# Refining a nanobody against a Brugia timori SH2 domain-containing protein

The target is an SH2 domain-containing protein from Brugia timori, possibly just one domain of it: MSRDETDALLNARGVNGDYLVRDSESNPGDYSISLKAAGRNKHFWVQVDTTNKSFKIGTRTFVTMDDLLKHYMASPIYTNDKTNERLFLIKPLPR

The starting nanobody, numbered sequentially along its chain: QVQLVESGGGLVQAGGSLRLSCAASGLTFSNYDTGWFRQAPGKEREFVAAIFVNGVTKYADSVKGRFTISRDNSKNTQYLQMNSLKPEDTAVYYCAAVSELGTTRPEDYDYWGQGTQVTVSS

Predicted structure:
């Protein structure tokens, strides 16, 4: 699923905080987390570290994708101090 | 108040070099993905180079091997070294920043400078 297809799906079916995990278009072999937001949806690069069998996002490293997702349900995954926007992952987009 | 201020633009002959600087205030570059974008007259703003918070760098194919992005966190400044300049590099160059998205898309960036003109003559 492309980024554009993901945006269309999130905008048609999602509410703010709904997310999905997809293959990264820009970085083959990696993932992207796509998050429904009030303005533009947010897309986060998740690097797969095949050597250490881990997942990296920003400066953080997680053993599993589930650990990564759980972390960003409890801590903001996106901040914008200009708008005071703070976004969390809430739940996977319903099927 | 966040400000990003570009400098170092100008007129240069084809084959020449320029170094752009972008100094930030009101945010700490080491906590952000930062990059350079450019816009030529009548064209959309396009990605040039980025340096992510984790140290990874990315370049547009059109500038690979000619341009180098770098960041000096002690000066809260990023740079774009532009070598082997071509007339098609003529554009307004913008400094930009966003939280840790890992993106090269201009529509994803939240903070922007006012731009600096680079003109490459043949």
């Amino acid at each position: 699923m492309s980024r554009d297809e993901t945006d269309a799906l999130l905008n048609a079916r999602g509410v703010n905080g709904d997310y999905l995990v997809r293959d990264s278009e820009s970085n083959p072999g990696d993932y992207s987390i796509s998050l429904k937001a009030a303005g533009r949806n947010k897309h986060f690069w998740v690097q797969v570290d095949t050597t250490n069998k881990s997942f990296k996002i920003g400066t953080r490293t997680f053993v599993t994708m589930d650990d990564l997702l759980k972390h960003y349900m409890a801590s903001p995954i996106y901040t914008n101090d200009k708008t005071n926007e703070r976004l969390f992952l809430i739940k996977p987009l319903p099927r | 108040q966040v400000q990003l201020v570009e400098s170092g633009g100008g007129l240069v002959q084809a084959g020449g070099s320029l170094r752009l600087s972008c100094a930030a205030s009101g945010l700490t570059f080491s906590n952000y993905d930062t990059g350079w974008f450019r816009q030529a007259p009548g064209k959309e703003r396009e990605f040039v180079a980025a340096i992510f918070v984790n140290g990874v760098t990315k370049y547009a194919d059109s500038v690979k091997g000619r341009f180098t992005i770098s960041r000096d966190n002690s000066k809260n400044t990023q740079y774009l070294q532009m070598n082997s300049l071509k007339p098609e590099d003529t554009a307004v160059y913008y400094c930009a920043a966003v939280s840790e998205l890992g993106t090269t898309r201009p529509e994803d960036y939240d903070y922007w400078g006012q731009g600096t003109q680079v003109t490459v003559s043949s």

All structures and binding effects here come from computed models of the complex, not from measurements.

## Step 1: Phe52→Met

We begin in the binder's CDR2, where Phe52→Met is predicted to diminish binding. Phenylalanine rests against the target's Trp45, while methionine only grazes it. A flat ring probably suits that indole better than a flexible chain does, so Phe52 stays.

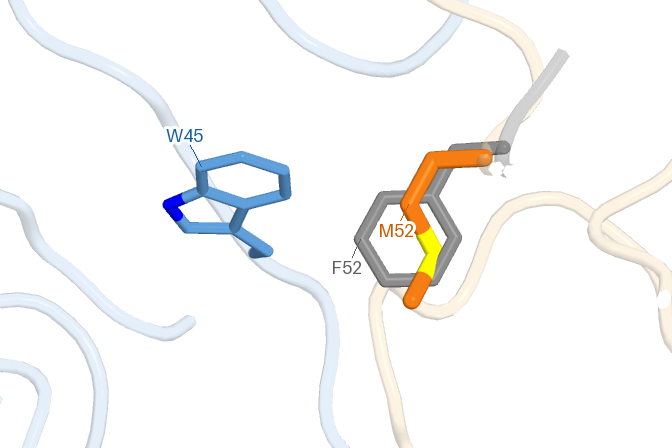
Phe52→Met beside Trp45, with the old side chain gray, the new one orange and target residues blue. Throughout, dashed lines are the polar contacts of just the one model drawn; the text goes by what most predictions agree on, which may be fewer bonds.

## Step 2: Val56→Ile and Arg105→Tyr

Together, Val56→Ile in CDR2 and Arg105→Tyr in CDR3 are predicted to be neutral. Isoleucine keeps valine's contact with the target's Trp45. Tyrosine still leans on the target's Arg3, removing a like-charge pairing but also a salt bridge to the target's Glu25. Meanwhile, the binder's Glu107 pairs with Arg3. These effects may cancel, and we keep neither replacement.

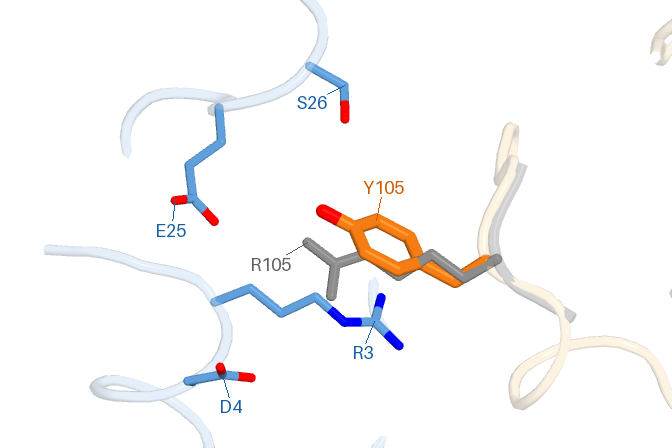
Arg105→Tyr near the target's Arg3, Asp4 and Glu25.

## Step 3: Thr103→Ala

Thr103→Ala, in CDR3, comes out behind in the prediction. Threonine only brushes the target's Arg3, and alanine has no lasting contact. The cost may be indirect: the binder's Val53 leaves the target's Thr59, and its Arg105 switches from the target's Glu25 to Asp4.

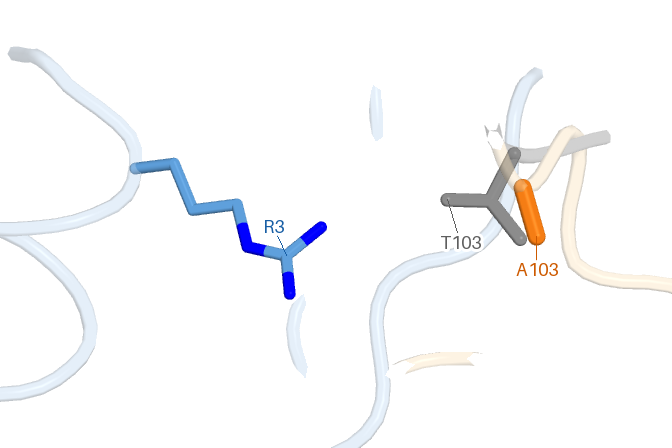
Thr103→Ala near the target's Arg3.

## Step 4: Asp110→Gln

Asp110→Gln, also in CDR3, is predicted to be strongly deleterious. Aspartate hydrogen-bonds to the target's Tyr78 and Asn80, and through its backbone to Lys82. With the longer, uncharged glutamine, the model cannot place the binder reliably. Length, charge or both could matter.

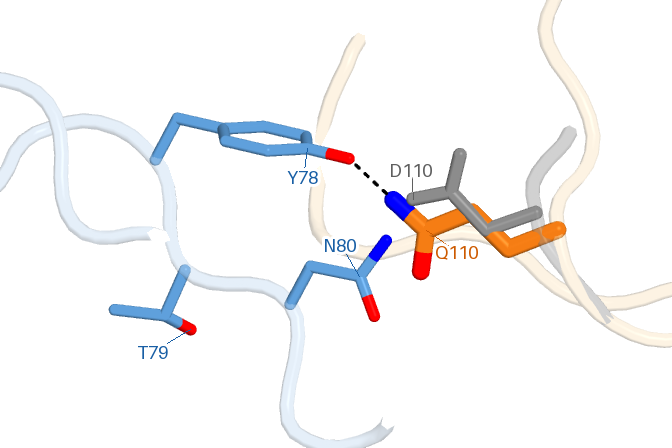
Asp110→Gln beside the target's Tyr78, Thr79 and Asn80.

## Step 5: Glu100→Ile and Asp108→Asn

The CDR3 pair Glu100→Ile and Asp108→Asn falls far behind in the prediction, with no dependable docking. Glu100 lies against the target's Gly58, and Asp108 forms a salt bridge with the target's Arg3. Asparagine cannot supply that charge, although this step alone cannot separate the two replacements.

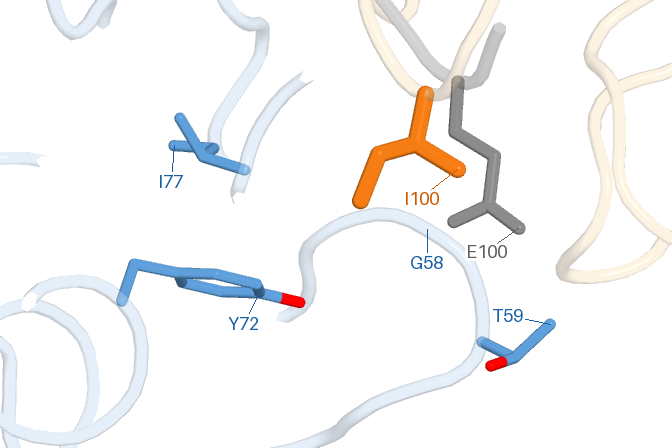
Glu100→Ile near the target's Gly58, Thr59 and Ile77.

## Step 6: Glu100→Ile and Arg105→Tyr

Combine Glu100→Ile with Arg105→Tyr, and predicted binding hardly changes. Isoleucine preserves the contact with the target's Gly58, and tyrosine the one with its Arg3. Since Ile100 is tolerated here, Asp108→Asn becomes the likelier cause of the previous loss. The starting nanobody remains the best design so far.

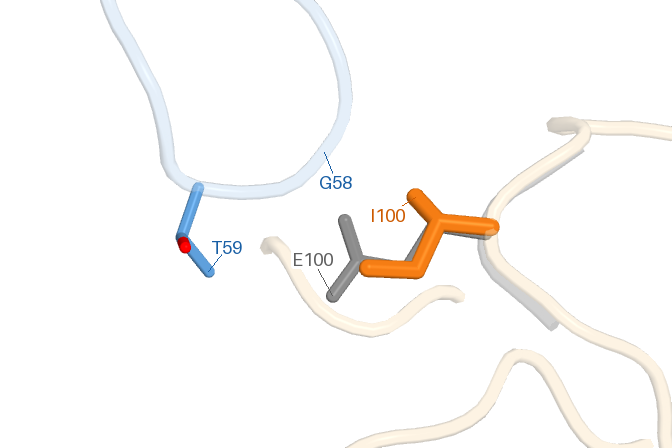
Glu100→Ile beside the target's Gly58 and Thr59.

## Step 7: Lys58→Arg and Tyr111→His

Lys58→Arg in CDR2, with Tyr111→His in CDR3, is predicted to boost binding. Arginine maintains the hydrogen bond to the target's Asn27. Histidine stays against the target's Lys82 but gives up tyrosine's hydrogen bonds to Asn80 and Asp81, and the binder's Asp110 loses its backbone bond to Lys82.

In exchange, the binder's framework residue Val2 meets the target's Asp81 and Lys82, and its Ser99 settles against the target's Tyr78. Perhaps the smaller ring permits a closer fit, but neither replacement is tested alone. Both carry forward.

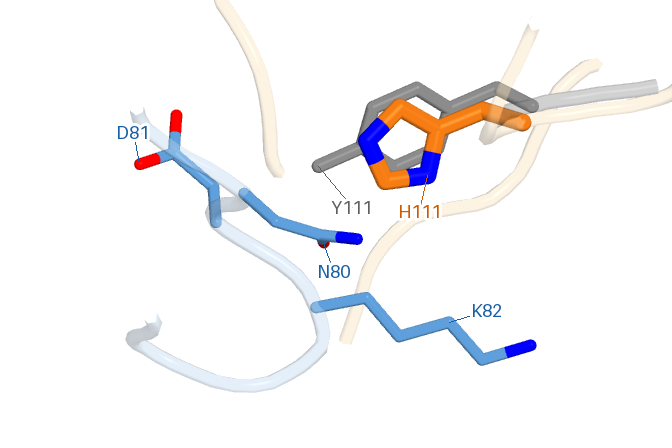
Tyr111→His beside the target's Asn80, Asp81 and Lys82.

## Step 8: Val53→Ile and Val56→Ile

Val53→Ile and Val56→Ile, both in CDR2, come out ahead in the prediction. Their partners on the target are unchanged: Gly58 and Thr59 for position 53, Trp45 for position 56. Slightly larger branched side chains plausibly fill these contacts better. We cannot divide the credit, and both join the best design so far.

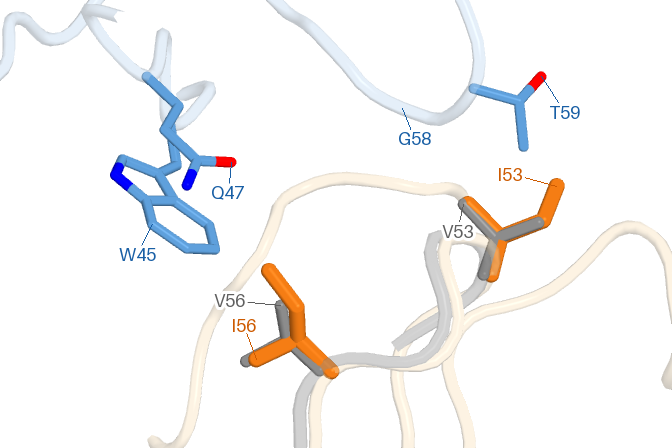
Val53→Ile and Val56→Ile near the target's Trp45, Gly58 and Thr59.

## Step 9: Ser99→Lys

In CDR3, Ser99→Lys is predicted to diminish binding sharply. Serine nestles against the target's Tyr78 and hydrogen-bonds to the backbone of Thr79. Lysine trades this for a salt bridge to the target's Asp81, while the binder's Val2 and Glu100 lose contacts. A new charge pair apparently cannot replace the short hydroxyl's close fit.

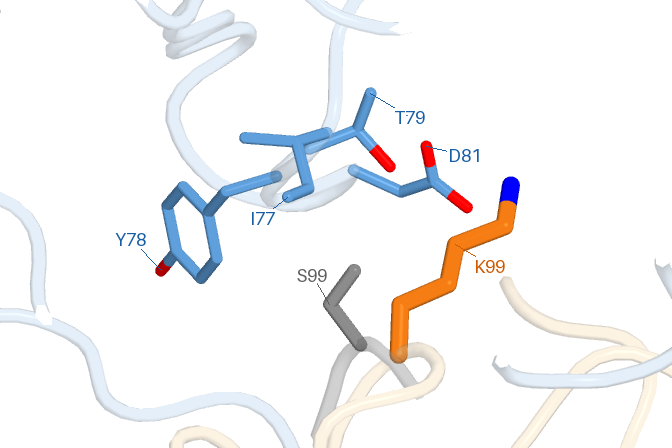
Ser99→Lys near the target's Tyr78, Thr79 and Asp81.

## Step 10: Leu101→Tyr and Asp108→Leu

Leu101→Tyr with Asp108→Leu is predicted to be highly deleterious, leaving the binder's placement uncertain. Leu101, in CDR3, contacts the target's Phe44 and bonds backbone to backbone with Trp45. A bulkier ring could disturb that pairing, and leucine at 108 cannot form the salt bridge to the target's Arg3. Either may be responsible.

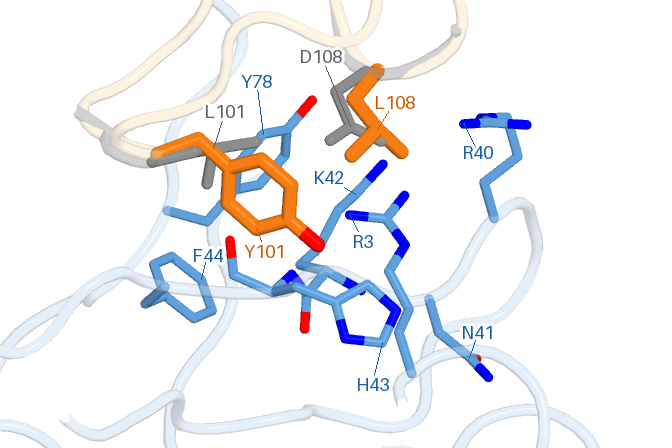
Leu101→Tyr and Asp108→Leu laid onto the earlier design's pose, near the target's Arg3, His43 and Phe44.

## Step 11: Asn54→His and Leu101→Trp

Asn54→His in CDR2, alongside Leu101→Trp, lands far behind in the prediction. Histidine turns a glancing contact into packing and a hydrogen bond with the target's Gly58. Tryptophan, however, lies on the target's Lys42, His43 and Tyr78, without leucine's Phe44 contact or backbone bond to Trp45. The binder's Ser99 also loses its bond to the target's Thr79. The new contacts seem a poor exchange.

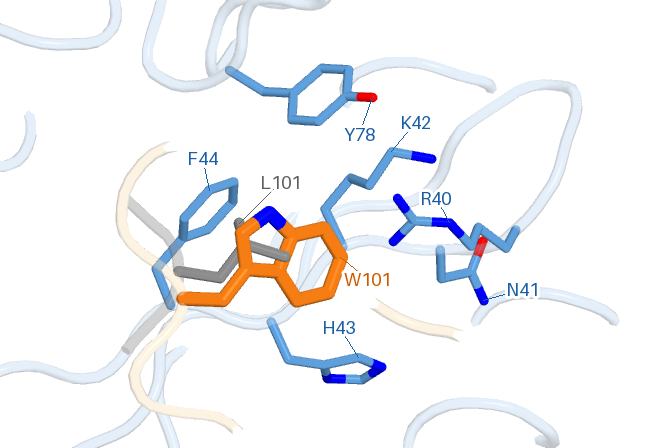
Leu101→Trp among the target's Lys42, His43, Phe44 and Tyr78.

## Step 12: Leu101→Phe and Gly102→Val

Leu101→Phe and Gly102→Val are predicted to diminish binding severely, and no convincing complex emerges. Gly102 sits at the edge of the target's Trp45, where valine might crowd the neighboring backbone pairing. Each aromatic at 101 has now accompanied a large predicted loss, though always with another replacement.

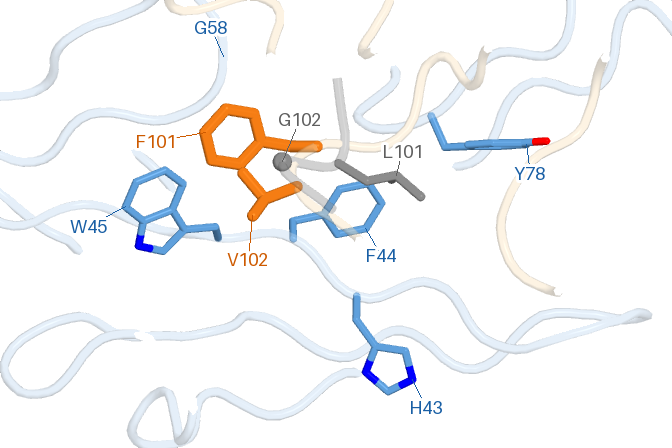
Leu101→Phe and Gly102→Val near the target's Phe44 and Trp45.

## Step 13: Tyr32→Trp and Phe52→Leu

Tyr32→Trp in CDR1, with Phe52→Leu, is predicted to be very deleterious, and the binding geometry is unresolved. Tryptophan lacks the hydroxyl that tyrosine can offer the target's Asp81. Leucine, like methionine earlier, takes away the ring facing the target's Trp45. Both changes could contribute.

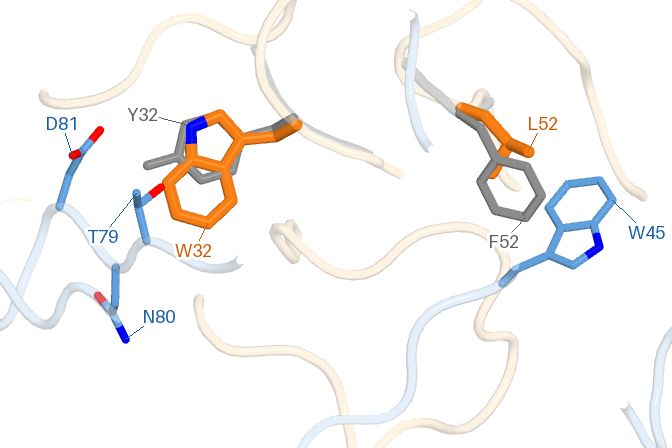
Tyr32→Trp and Phe52→Leu laid onto the earlier design's pose, near the target's Trp45 and Asp81.

## Step 14: Asp110→Asn

Asp110→Asn comes out far behind in the prediction, again without a trustworthy placement. Aspartate hydrogen-bonds to the target's Tyr78 and rests against Tyr78 and Asn80. Asparagine is nearly the same size, so this result and the glutamine one both point to the carboxylate itself.

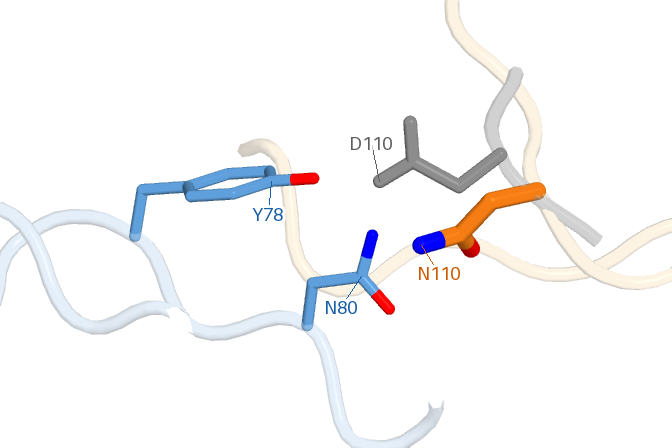
Asp110→Asn beside the target's Tyr78 and Asn80.

## Step 15: Arg58→Ile

The replacement Arg58→Ile is predicted to diminish binding greatly, with the model unsure where the binder sits. Arginine, like the original lysine, reaches the target's Asn27. Isoleucine is shorter and has no side-chain hydrogen-bond donor, which probably explains the loss.

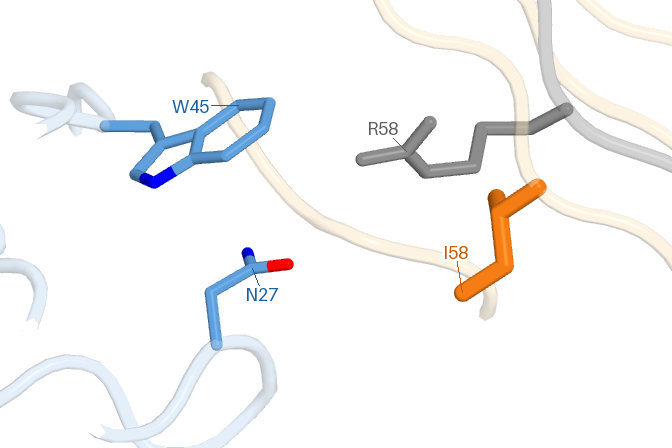
Arg58→Ile near the target's Asn27 and Trp45.

## Step 16: Val98→Thr

Val98→Thr, in CDR3, is predicted to be beneficial. Neither side chain steadily touches the target, so the effect is presumably indirect, perhaps through loop shape. The binder's Glu100 moves from the target's Gly58 to Lys42 and the backbone of His43. Its Asn54 gains a hydrogen bond to the target's Gln47, while its Ser99 comes off Tyr78. We keep Thr98.

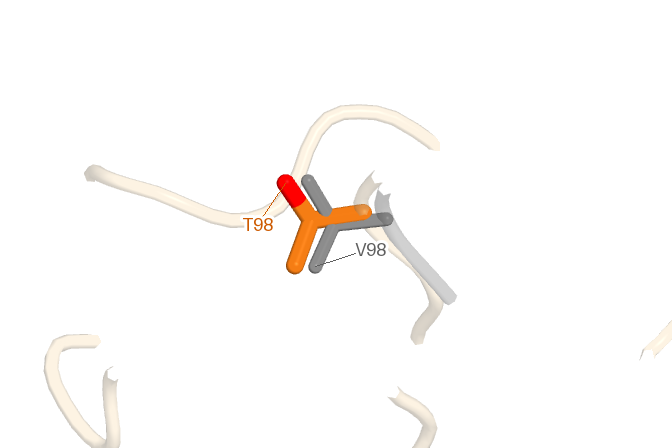
Val98→Thr, with no target residue close enough to draw.

## Step 17: Ile56→Leu and Ser99→Gly

Ile56→Leu with Ser99→Gly trails far behind the best design so far in the prediction. Leucine still covers the target's Trp45, but glycine loses serine's hydrogen bond to the Thr79 backbone. The binder's Val2 and Asp110 also lose some packing. Given the lysine result, losing serine is the likelier cause.

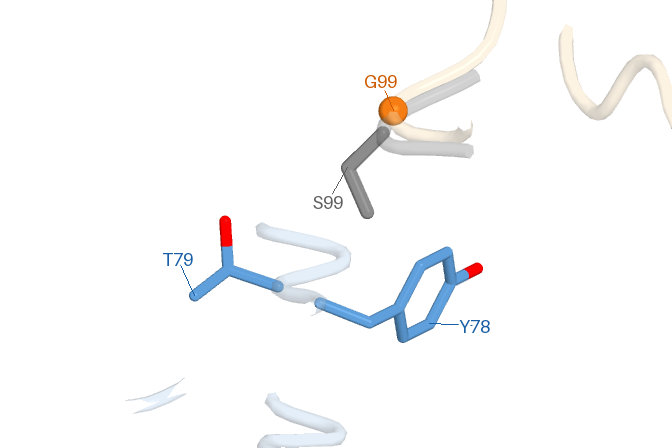
Ser99→Gly beside the target's Tyr78 and Thr79.

## Step 18: Arg105→Ile

On its own, Arg105→Ile is predicted to be neutral. Isoleucine retains the contact with the target's Arg3, shedding both the like-charge pairing and the salt bridge, now to the target's Asp4. As with tyrosine, the electrostatic changes may balance. Arg105 stays.

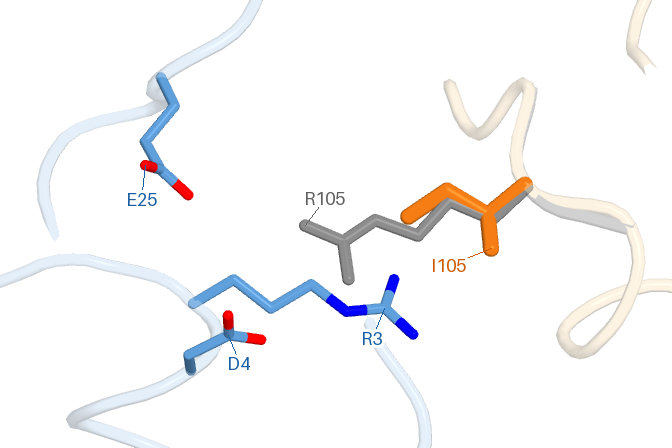
Arg105→Ile near the target's Arg3, Asp4 and Glu25.

## Step 19: Gly26→Trp

Gly26→Trp, in CDR1, is predicted to diminish binding. Both residues merely skim the target's Asp81, so local contacts do not explain it. Farther away, the binder's Leu101 loses its backbone bond to the target's His43 and its contact with Gly58, and Arg105 loses its salt bridge. We keep glycine.

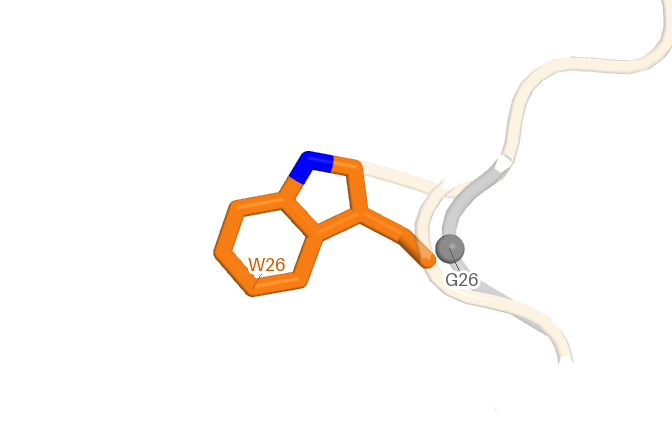
Gly26→Trp, with no target residue near enough to be shown.

## What this target wants from a binder

The best design overall carries Val53→Ile, Val56→Ile, Lys58→Arg, Val98→Thr and Tyr111→His. It comes out far ahead of the start in the prediction, with a confidently modelled interface.

Its sequence is: QVQLVESGGGLVQAGGSLRLSCAASGLTFSNYDTGWFRQAPGKEREFVAAIFINGITRYADSVKGRFTISRDNSKNTQYLQMNSLKPEDTAVYYCAATSELGTTRPEDYDHWGQGTQVTVSS

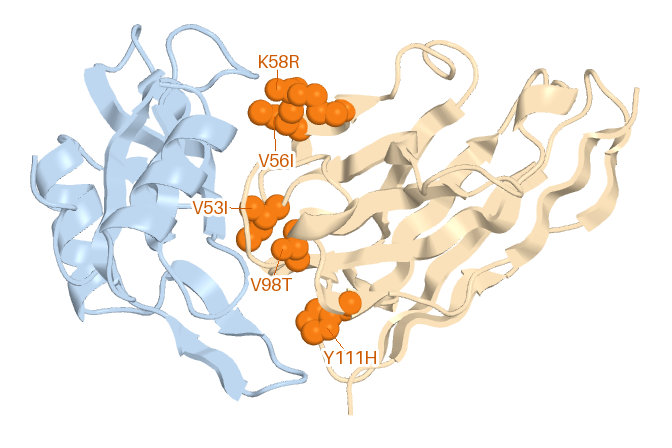
The final complex, with the target pale blue, the binder pale orange and side chains that differ from the start as orange spheres.

In the binder's CDR2, the predictions favor an aromatic Phe52 and a branched Ile56 against the target's Trp45, with Ile53 over the target's Gly58 and Thr59. Binder position 58 needs a long hydrogen-bond donor for the target's Asn27.

In CDR3, they favor a small hydroxyl at 99 for the target's Thr79 backbone, and leucine at 101, which pairs with the strand holding the target's His43 and Trp45. Aspartate is strongly preferred at 110, where it ends up bonded to the target's Tyr78 and Arg40, and probably at 108, opposite the target's Arg3. Threonines at 98 and 103 seem to help indirectly, while positions 100 and 105 tolerate some hydrophobic replacements. At the target's Asp81 and Lys82, the binder's Val2, Tyr32 and His111 complete the interface.

The predictions argue against neutralizing those aspartates, removing the ring at 52, replacing Ser99, or adding bulk at 26 or, less certainly, at 101. Here, a new contact seems worth little if it displaces an existing close fit.